# Shaping a nanobody against acetone carboxylase

The target is acetone carboxylase from Actinomycetes, possibly just one domain of it. Its binding site combines a helical face with neighbouring strands and loops.

Target sequence: MVEELAVQCSAKGCRAAAAWALEWNNPKLHAPDYRKTWLACDQHRETLGTFLELRGFLREVTEFHPTP

Starting nanobody: QVKLQESGGGLVQPGGSLRLSCASSVPVFTFGYLGWYRQAPGKQRELVAGISSRRRTLYADSVKGRFTISRDDAKNTVFLQMNSLTTEDTAVYYCNAATMKNDGMEEYWGQGTQVTVSS

Predicted complex (target, then binder):
């Protein structure tokens, strides 16, 4: 229970478990090799990914497999 | 409180055109992202088109070349021009806006406008 809350989707107000990791960087604020991670559920993978991509922030999307 | 209101939906024949509008209760330049999604009965909601504050665009493969997203910051409105419509474009179309708050994305949705493509 507690561990599921720690791996929640990064859309505000969403409590769904994450299934994807989105690695991103804001070039105006971050060093070029710095990475931040947003987690996304299946429902929000597209909206979170599109938000980051259209801003030029998105670097990598991978499946996220929380350990049982 | 952010409110988004869609308009411009309706009934149209195949091959026809419609332009959807989404009016925002706050200045649209405050969003990092504005876009359109659609949902047909029994299907998952899917991206149609998105536009950033710097006017970068992204389209679903199924609508490329037929649909055009645009924004008018002076009117606080985002538009979706839909041309060469087919029955497969029948859906409720939702306006979506998003901004970064704290360490996450805050998104807003309109109530949707019905588009029906039928002869």
């Amino acid at each position: 229970m507690v561990e599921e809350l720690a791996v929640q989707c990064s859309a505000k107000g969403c409590r769904a478990a994450a299934a994807w990791a989105l690695e991103w960087n804001n070039p105006k604020l971050h060093a070029p090799d710095y990475r931040k991670t947003w987690l996304a559920c299946d429902q929000h993978r597209e909206t979170l990914g599109t938000f980051l991509e259209l801003r030029g922030f998105l670097r990598e999307v991978t499946e996220f497999h929380p350990t049982p | 409180q952010v409110k988004l209101q869609e308009s411009g939906g309706g009934l149209v024949q195949p091959g026809g055109s419609l332009r959807l509008s989404c009016a925002s209760s706050v200045p649209v330049f405050t969003f990092g992202y504005l876009g359109w999604y659609r949902q047909a009965p029994g299907k998952q909601r899917e991206l149609v088109a998105g536009i950033s504050s710097r006017r970068r665009t992204l389209y679903a493969d199924s609508v490329k070349g037929r649909f055009t997203i645009s924004r008018d910051d002076a009117k606080n409105t985002v538009f979706l021009q839909m041309n060469s419509l087919t029955t497969e474009d029948t859906a409720v179309y939702y306006c979506n806006a998003a901004t970064m708050k704290n360490d996450g994305m805050e998104e807003y949705w309109g109530q949707g406008t019905q588009v029906t493509v039928s002869s």

The target's helical face runs from Gln43 to Arg55, with Trp24, Lys36 and Trp38 on strands and Ser10 and Lys12 in a loop. Numbering is sequential along each chain and follows no antibody scheme.

All structures and outcomes here are computed predictions, untested by experiment. Each round mutates the best binder so far, called the reference, and is compared with it.

## CDR1 and CDR3 around the target's Phe51

True or false: Y33V + M100E strengthens binding to the target. True, predicted binding improves greatly, and this becomes the reference. In CDR1, Val33 keeps tyrosine's contacts with the target's Phe51 and Leu54 but trades Thr50 for Arg55. In CDR3, Glu100 still lies against the target's Trp38 and Phe51 but leaves Trp24, and the binder's Asp103 loses a backbone hydrogen bond to Trp38. A compact valine may fit the helix better, though neither mutation is tested alone.

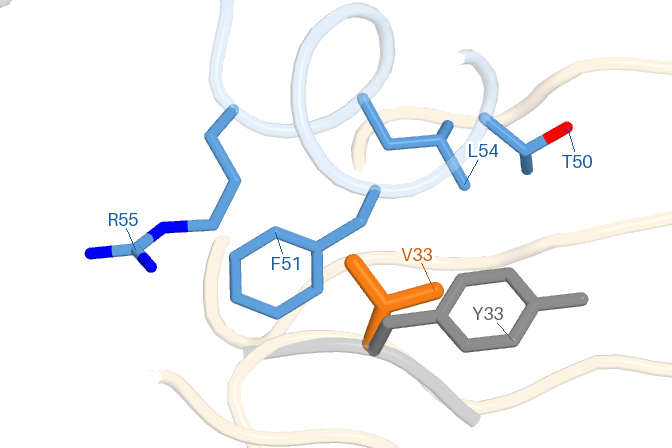
Y33V beside the target's Thr50, Phe51, Leu54 and Arg55, with the old side chain gray, the new one orange and target residues blue. Only one of the repeated predictions is pictured each time, with dashes for its possible hydrogen bonds; the description keeps to bonds found in a majority of the models.

Does T99Q + K101R make the binder less effective? No, it is predicted to be about equally effective, and the reference stays. Both CDR3 positions remain peripheral: residue 99 grazes the target's Phe51, and now Arg55, while residue 101 only brushes the target's Lys12.

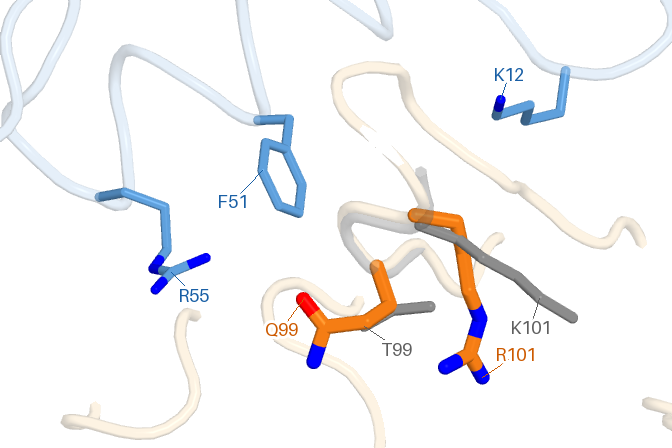
T99Q + K101R with the target's Lys12, Phe51 and Arg55.

## CDR2 and the target's Leu54

Does the L58P variant gain or lose affinity? It loses a great deal of predicted affinity and is discarded. Proline still meets the target's Leu54, and the binder's Ser52 and Arg54 even gain hydrogen bonds to the target backbone, so the contacts do not explain the loss. Proline's rigid ring and missing amide hydrogen may strain this edge of CDR2.

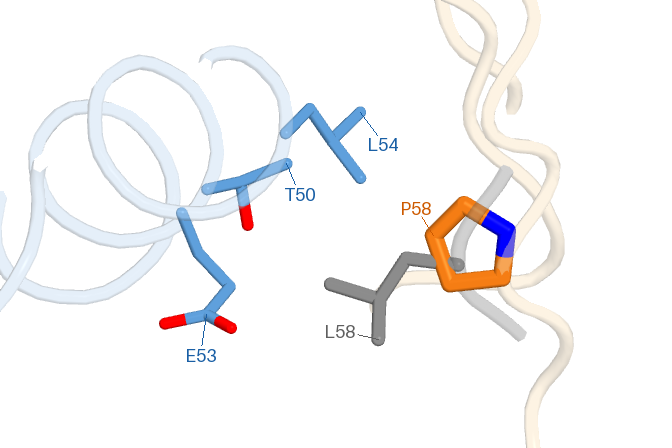
L58P near the target's Thr50, Glu53 and Leu54.

How does L58I + K101F fare against the target? About equally in the prediction, so neither mutation is kept. Isoleucine preserves the hydrophobic contact with the target's Leu54. Phe101 rests against the target's Lys12, which lysine only grazed, and the binder's Glu106 gains a salt bridge to that residue, with no clear net benefit.

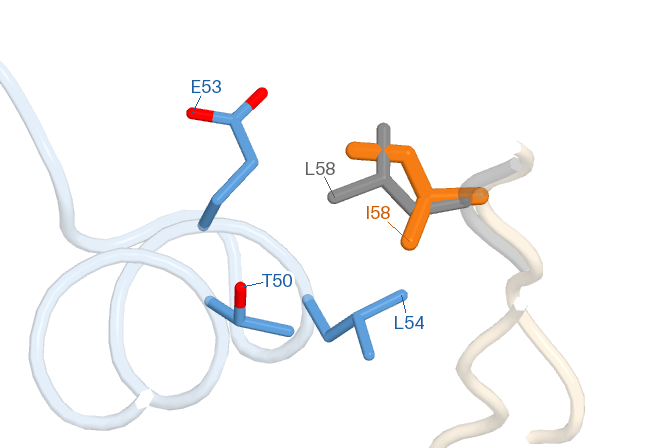
L58I near the target's Thr50, Glu53 and Leu54.

## The central helix and the adjoining strands

True or false: A98V strengthens binding. False; predicted binding gets much weaker, and alanine stays. Val98 in CDR3 touches the target's Phe51 as alanine does, but the binder's Met105 loses that ring. New contacts from Met105 to the target's Ala11 and from Glu106 to its Lys12 do not compensate. The branched valine probably crowds methionine out of place.

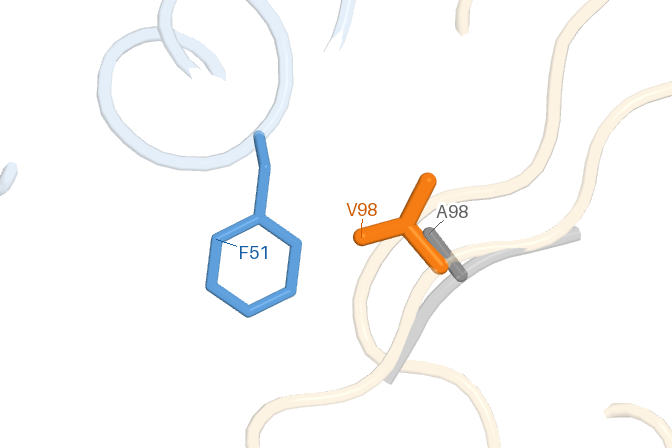
A98V beside the target's Phe51.

Does G50D + D103V make the binder less effective? Yes, it is predicted to be far less effective and is dropped. No reliable bound arrangement emerges, so the new contacts are unknown. In the reference, Gly50 of CDR2 skims the target's Leu54, and Asp103 of CDR3 forms a salt bridge with its Lys36. Placing a charge beside leucine or removing that ion pair could each be costly.

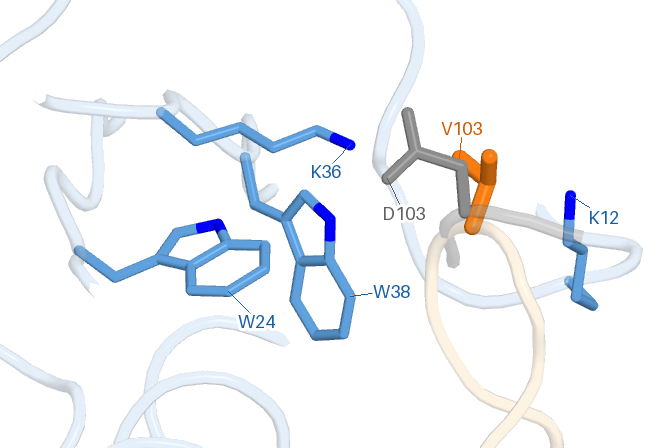
D103V, laid onto the earlier design's pose, with the target's Lys12, Trp24, Lys36 and Trp38.

Is affinity gained or lost with A98G + M105L? Neither, by prediction, and the reference is unchanged. Gly98 nearly lets go of the target's Phe51. Leu105 loses the target's Thr47 but keeps methionine's contacts with Trp38, Leu48 and Phe51 and its backbone hydrogen bonds to Ser10 and Lys12. The binder's Glu107 now leans on Thr47, and its Lys101 gains a backbone hydrogen bond to Lys12. Leucine appears to fill this hydrophobic hollow adequately, at least alongside glycine.

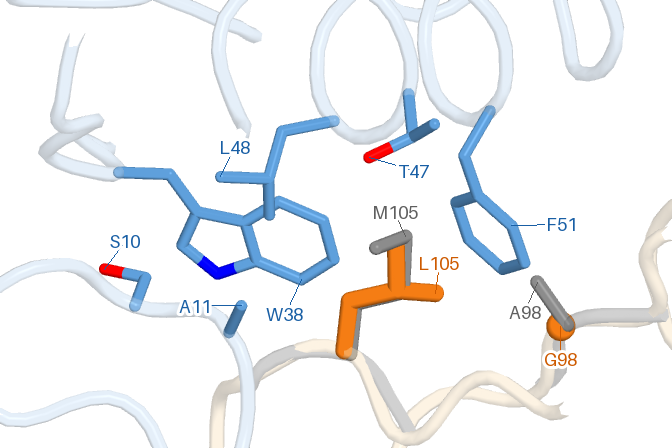
A98G + M105L with the target's Ser10, Ala11, Trp38, Thr47, Leu48 and Phe51.

## The helix end around the target's Arg55

How does G32D compare with the reference? It fares better in the prediction and becomes the new reference. Glycine in CDR1 hardly reaches the target's Phe51 and Arg55, whereas aspartate sits against both. The binder's Glu100 gains a salt bridge with Arg55, while its Glu107 loses a hydrogen bond to the target's Thr47. Added contact and acidic surroundings for the arginine plausibly account for the gain.

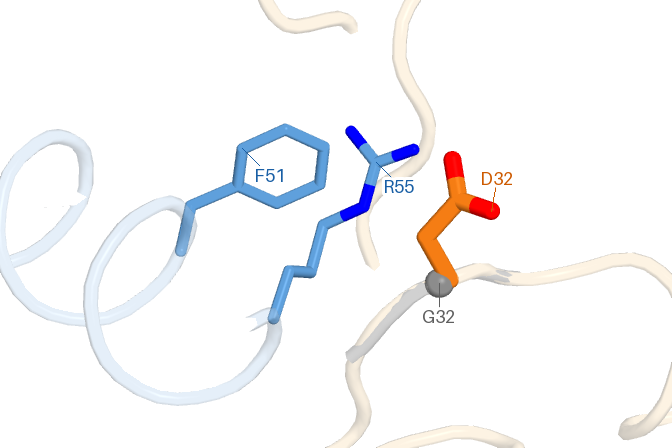
G32D beside the target's Phe51 and Arg55.

True or false: V33P + D103Y strengthens binding. False; modelled binding is much weaker, and the pair is rejected. Pro33 keeps the target's Phe51 and Leu54 but loses Arg55. Tyr103 gives up aspartate's salt bridge to the target's Lys36 and hydrogen bond to Trp38, which it now only grazes. The binder's Asp32, Tyr37 and Leu47 also shed helix contacts, although two hydrogen bonds appear elsewhere. Both replacements of Asp103 accompany large losses, suggesting that it matters, but neither is isolated.

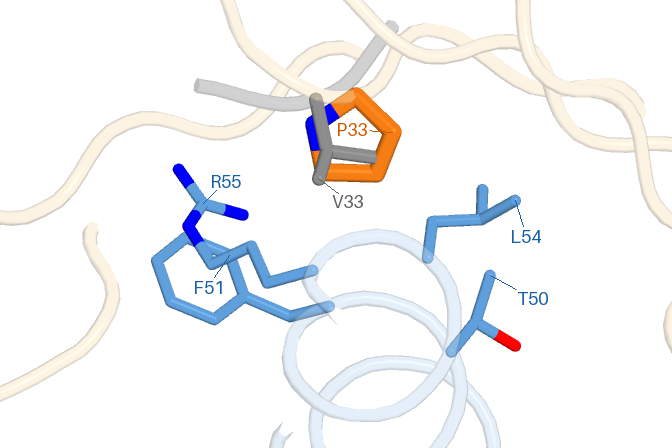
V33P with the target's Thr50, Phe51, Leu54 and Arg55.

Does R56W + E106G make the binder less effective? Yes, predicted binding weakens, so the reference holds. Arg56 in CDR2 pairs with the target's Glu53 and lies against Leu54; tryptophan cannot form that salt bridge and only skims the helix end. In CDR3, Gly106 surrenders most of glutamate's contact with the target's Lys12. Either loss could be responsible.

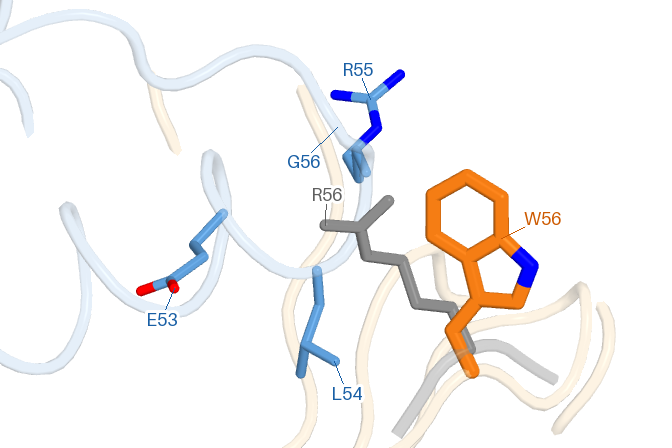
R56W near the target's Glu53, Leu54, Arg55 and Gly56.

Does R56V + L58I gain or lose affinity? It loses predicted affinity and is set aside. Val56 lacks the salt bridge to the target's Glu53 and scarcely reaches Leu54. Ile58 maintains its contact with Leu54, but the binder's Ser52 does not. Since L58I earlier belonged to a neutral pair, removing the arginine is the likelier cause.

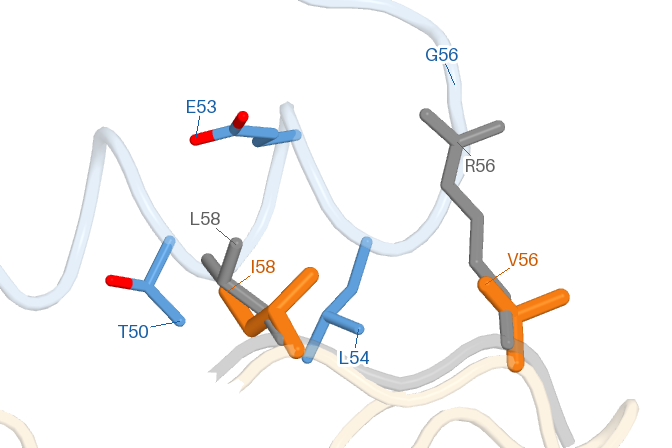
R56V + L58I with the target's Thr50, Glu53, Leu54 and Gly56.

How does L58H + T99N fare? Worse in the model, and it is not carried forward. His58 still meets the target's Leu54, Asn99 grazes its Phe51 as threonine does, and the binder's Asp32 gains a salt bridge to Arg55. These contacts give no clear cause, although polar histidine may be a poorer partner for leucine than an aliphatic side chain.

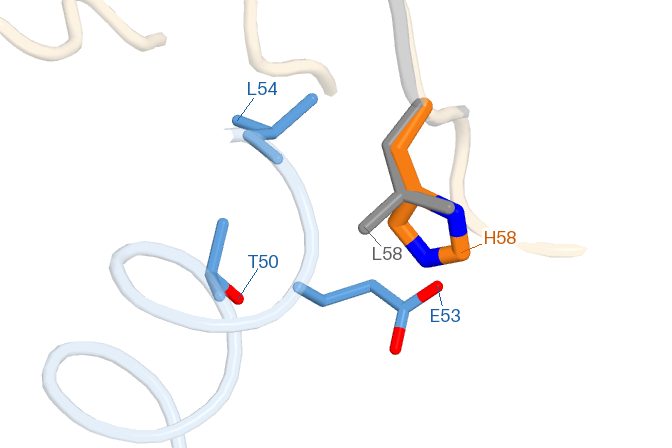
L58H near the target's Thr50, Glu53 and Leu54.

True or false: I51L + E100I strengthens binding. False; predicted binding drops sharply, and the reference stands. Residue 51 in CDR2 stays at the fringe of the target's Leu54. Ile100 retains the target's Trp38 and Phe51 but loses the salt bridge to Arg55, which the binder's Asp32 takes over. The binder's Asn102 and Asp103 lose hydrogen bonds to the target's Lys12 and Trp38, while its Arg45 and Glu107 gain others to the helix. Glu100 may help position CDR3, though I51L could share the blame.

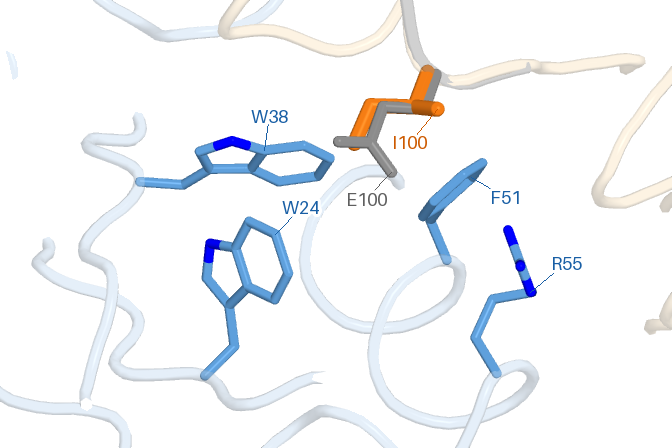
E100I with the target's Trp24, Trp38, Phe51 and Arg55.

Does D32W + A98Y make the binder less effective? Yes, far less effective by prediction, and it is discarded. The model cannot place this variant with confidence. In the reference, both small residues touch the target's Phe51, and Asp32 also meets its Arg55. Two bulky rings probably overfill this space, consistent with the cost of even valine at position 98.

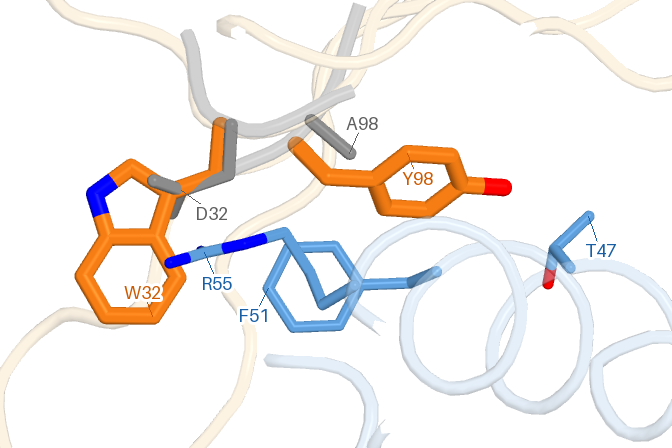
D32W + A98Y with the target's Thr47, Phe51 and Arg55.

## The target's Ser10–Lys12 loop

Is affinity gained or lost with G104K + E107Q? It is predicted to be gained, and this pair enters the reference. In CDR3, Lys104 lies along the target's Ser10 and Lys12, which glycine only brushes. Gln107 gives up glutamate's hydrogen bond to the target's His44. The binder's Glu106 gains a salt bridge with Lys12, while its Asn102 loses a backbone hydrogen bond there and its Lys101 comes near that like charge. Fuller coverage of the loop may help, but the two mutations cannot be separated.

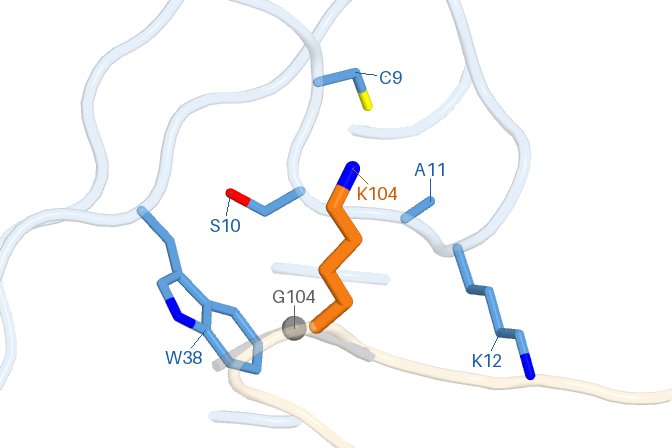
G104K with the target's Cys9, Ser10, Ala11, Lys12 and Trp38.

## CDR2 beside the helix, with CDR3 across the site

How does G50F + E100V fare? Much worse in the prediction, so it is dropped. Phe50 presses on the target's Leu54, which glycine merely skims, and the binder's Val33 loses the target's Arg55. Val100 keeps the target's Trp38 and Phe51, but its salt bridge to Arg55 passes to the binder's Asp32. As with isoleucine at position 100, that substitute pairing does not rescue the design.

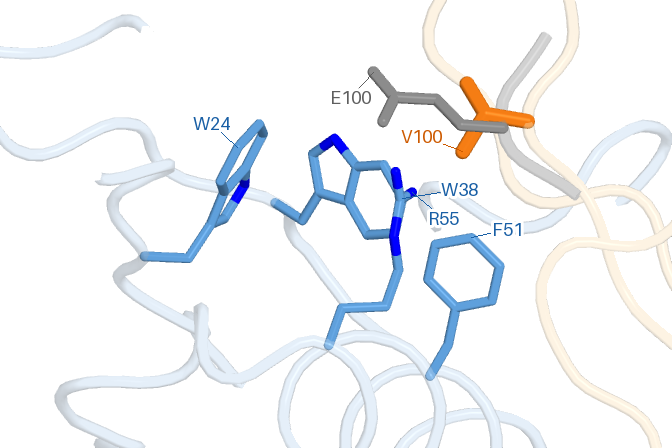
E100V with the target's Trp24, Trp38, Phe51 and Arg55.

True or false: G50F + K104V strengthens binding. False; computed binding is much weaker, and the reference remains. Val104 keeps lysine's contacts with the target's Ser10 and Lys12. Phe50 again presses on the target's Leu54, and the binder's Val33 again loses Arg55. Framework residues Tyr37 and Leu47 lose, respectively, a contact and a backbone hydrogen bond with the target's Glu46. The added ring may wedge the helix away.

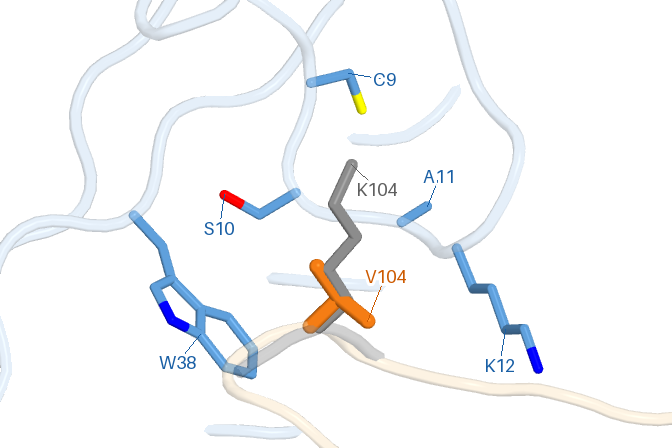
K104V with the target's Cys9, Ser10, Ala11, Lys12 and Trp38.

Does G50V + I51V make the binder less effective? Yes, predicted binding weakens, and neither mutation is kept. Val50 adds contact with the target's Thr50 and Leu54, Val51 remains marginal, and the binder's Asp32 gains a salt bridge to the target's Arg55. The contacts do not explain the decline, but every variant replacing Gly50 loses ground, hinting that a side chain fits poorly here.

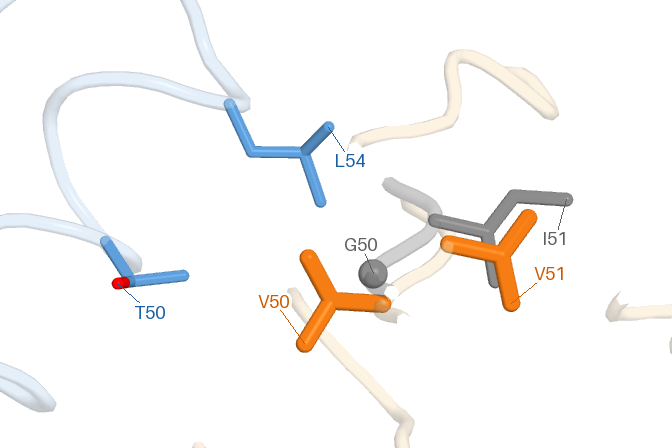
G50V + I51V beside the target's Thr50 and Leu54.

## The whole interface

The best design carries G32D + Y33V + M100E + G104K + E107Q. It has a confidently modelled interface and is predicted to bind far better than the starting nanobody.

Final sequence: QVKLQESGGGLVQPGGSLRLSCASSVPVFTFDVLGWYRQAPGKQRELVAGISSRRRTLYADSVKGRFTISRDDAKNTVFLQMNSLTTEDTAVYYCNAATEKNDKMEQYWGQGTQVTVSS

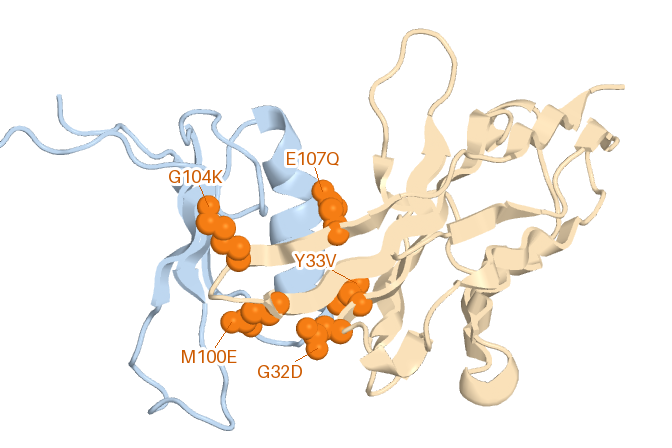
The final complex, with the target pale blue, the binder pale orange and side chains that differ from the start as orange spheres.

What does this target want from a binder? The predictions favor a close hydrophobic fit around its Phe51 and Leu54: compact Val33, a small residue at 98, and leucine or isoleucine at 58. Methionine at 105, or perhaps leucine, fills the hollow formed by the target's Trp38, Leu48 and Phe51 while its backbone bonds to the Ser10–Lys12 loop. Framework residues Tyr37, Leu47 and Trp109 support the target's helix.

Around that core, the predictions favor acidic partners for the target's basic residues: Asp32 and Glu100 near Arg55, Asp103 for Lys36, and Glu106 for Lys12. They also favor keeping the binder's Arg56, although its salt bridge to the target's Glu53 is absent from the final model, and Lys104 together with Gln107. Binder position 101 seems tolerant.

They disfavor proline at 58, anything larger than alanine at 98 and, on evidence from paired mutations, side chains at 50 or hydrophobic replacements for Glu100 and Asp103. Extra contacts are not enough in themselves, since several variants add some and are still predicted to bind more weakly.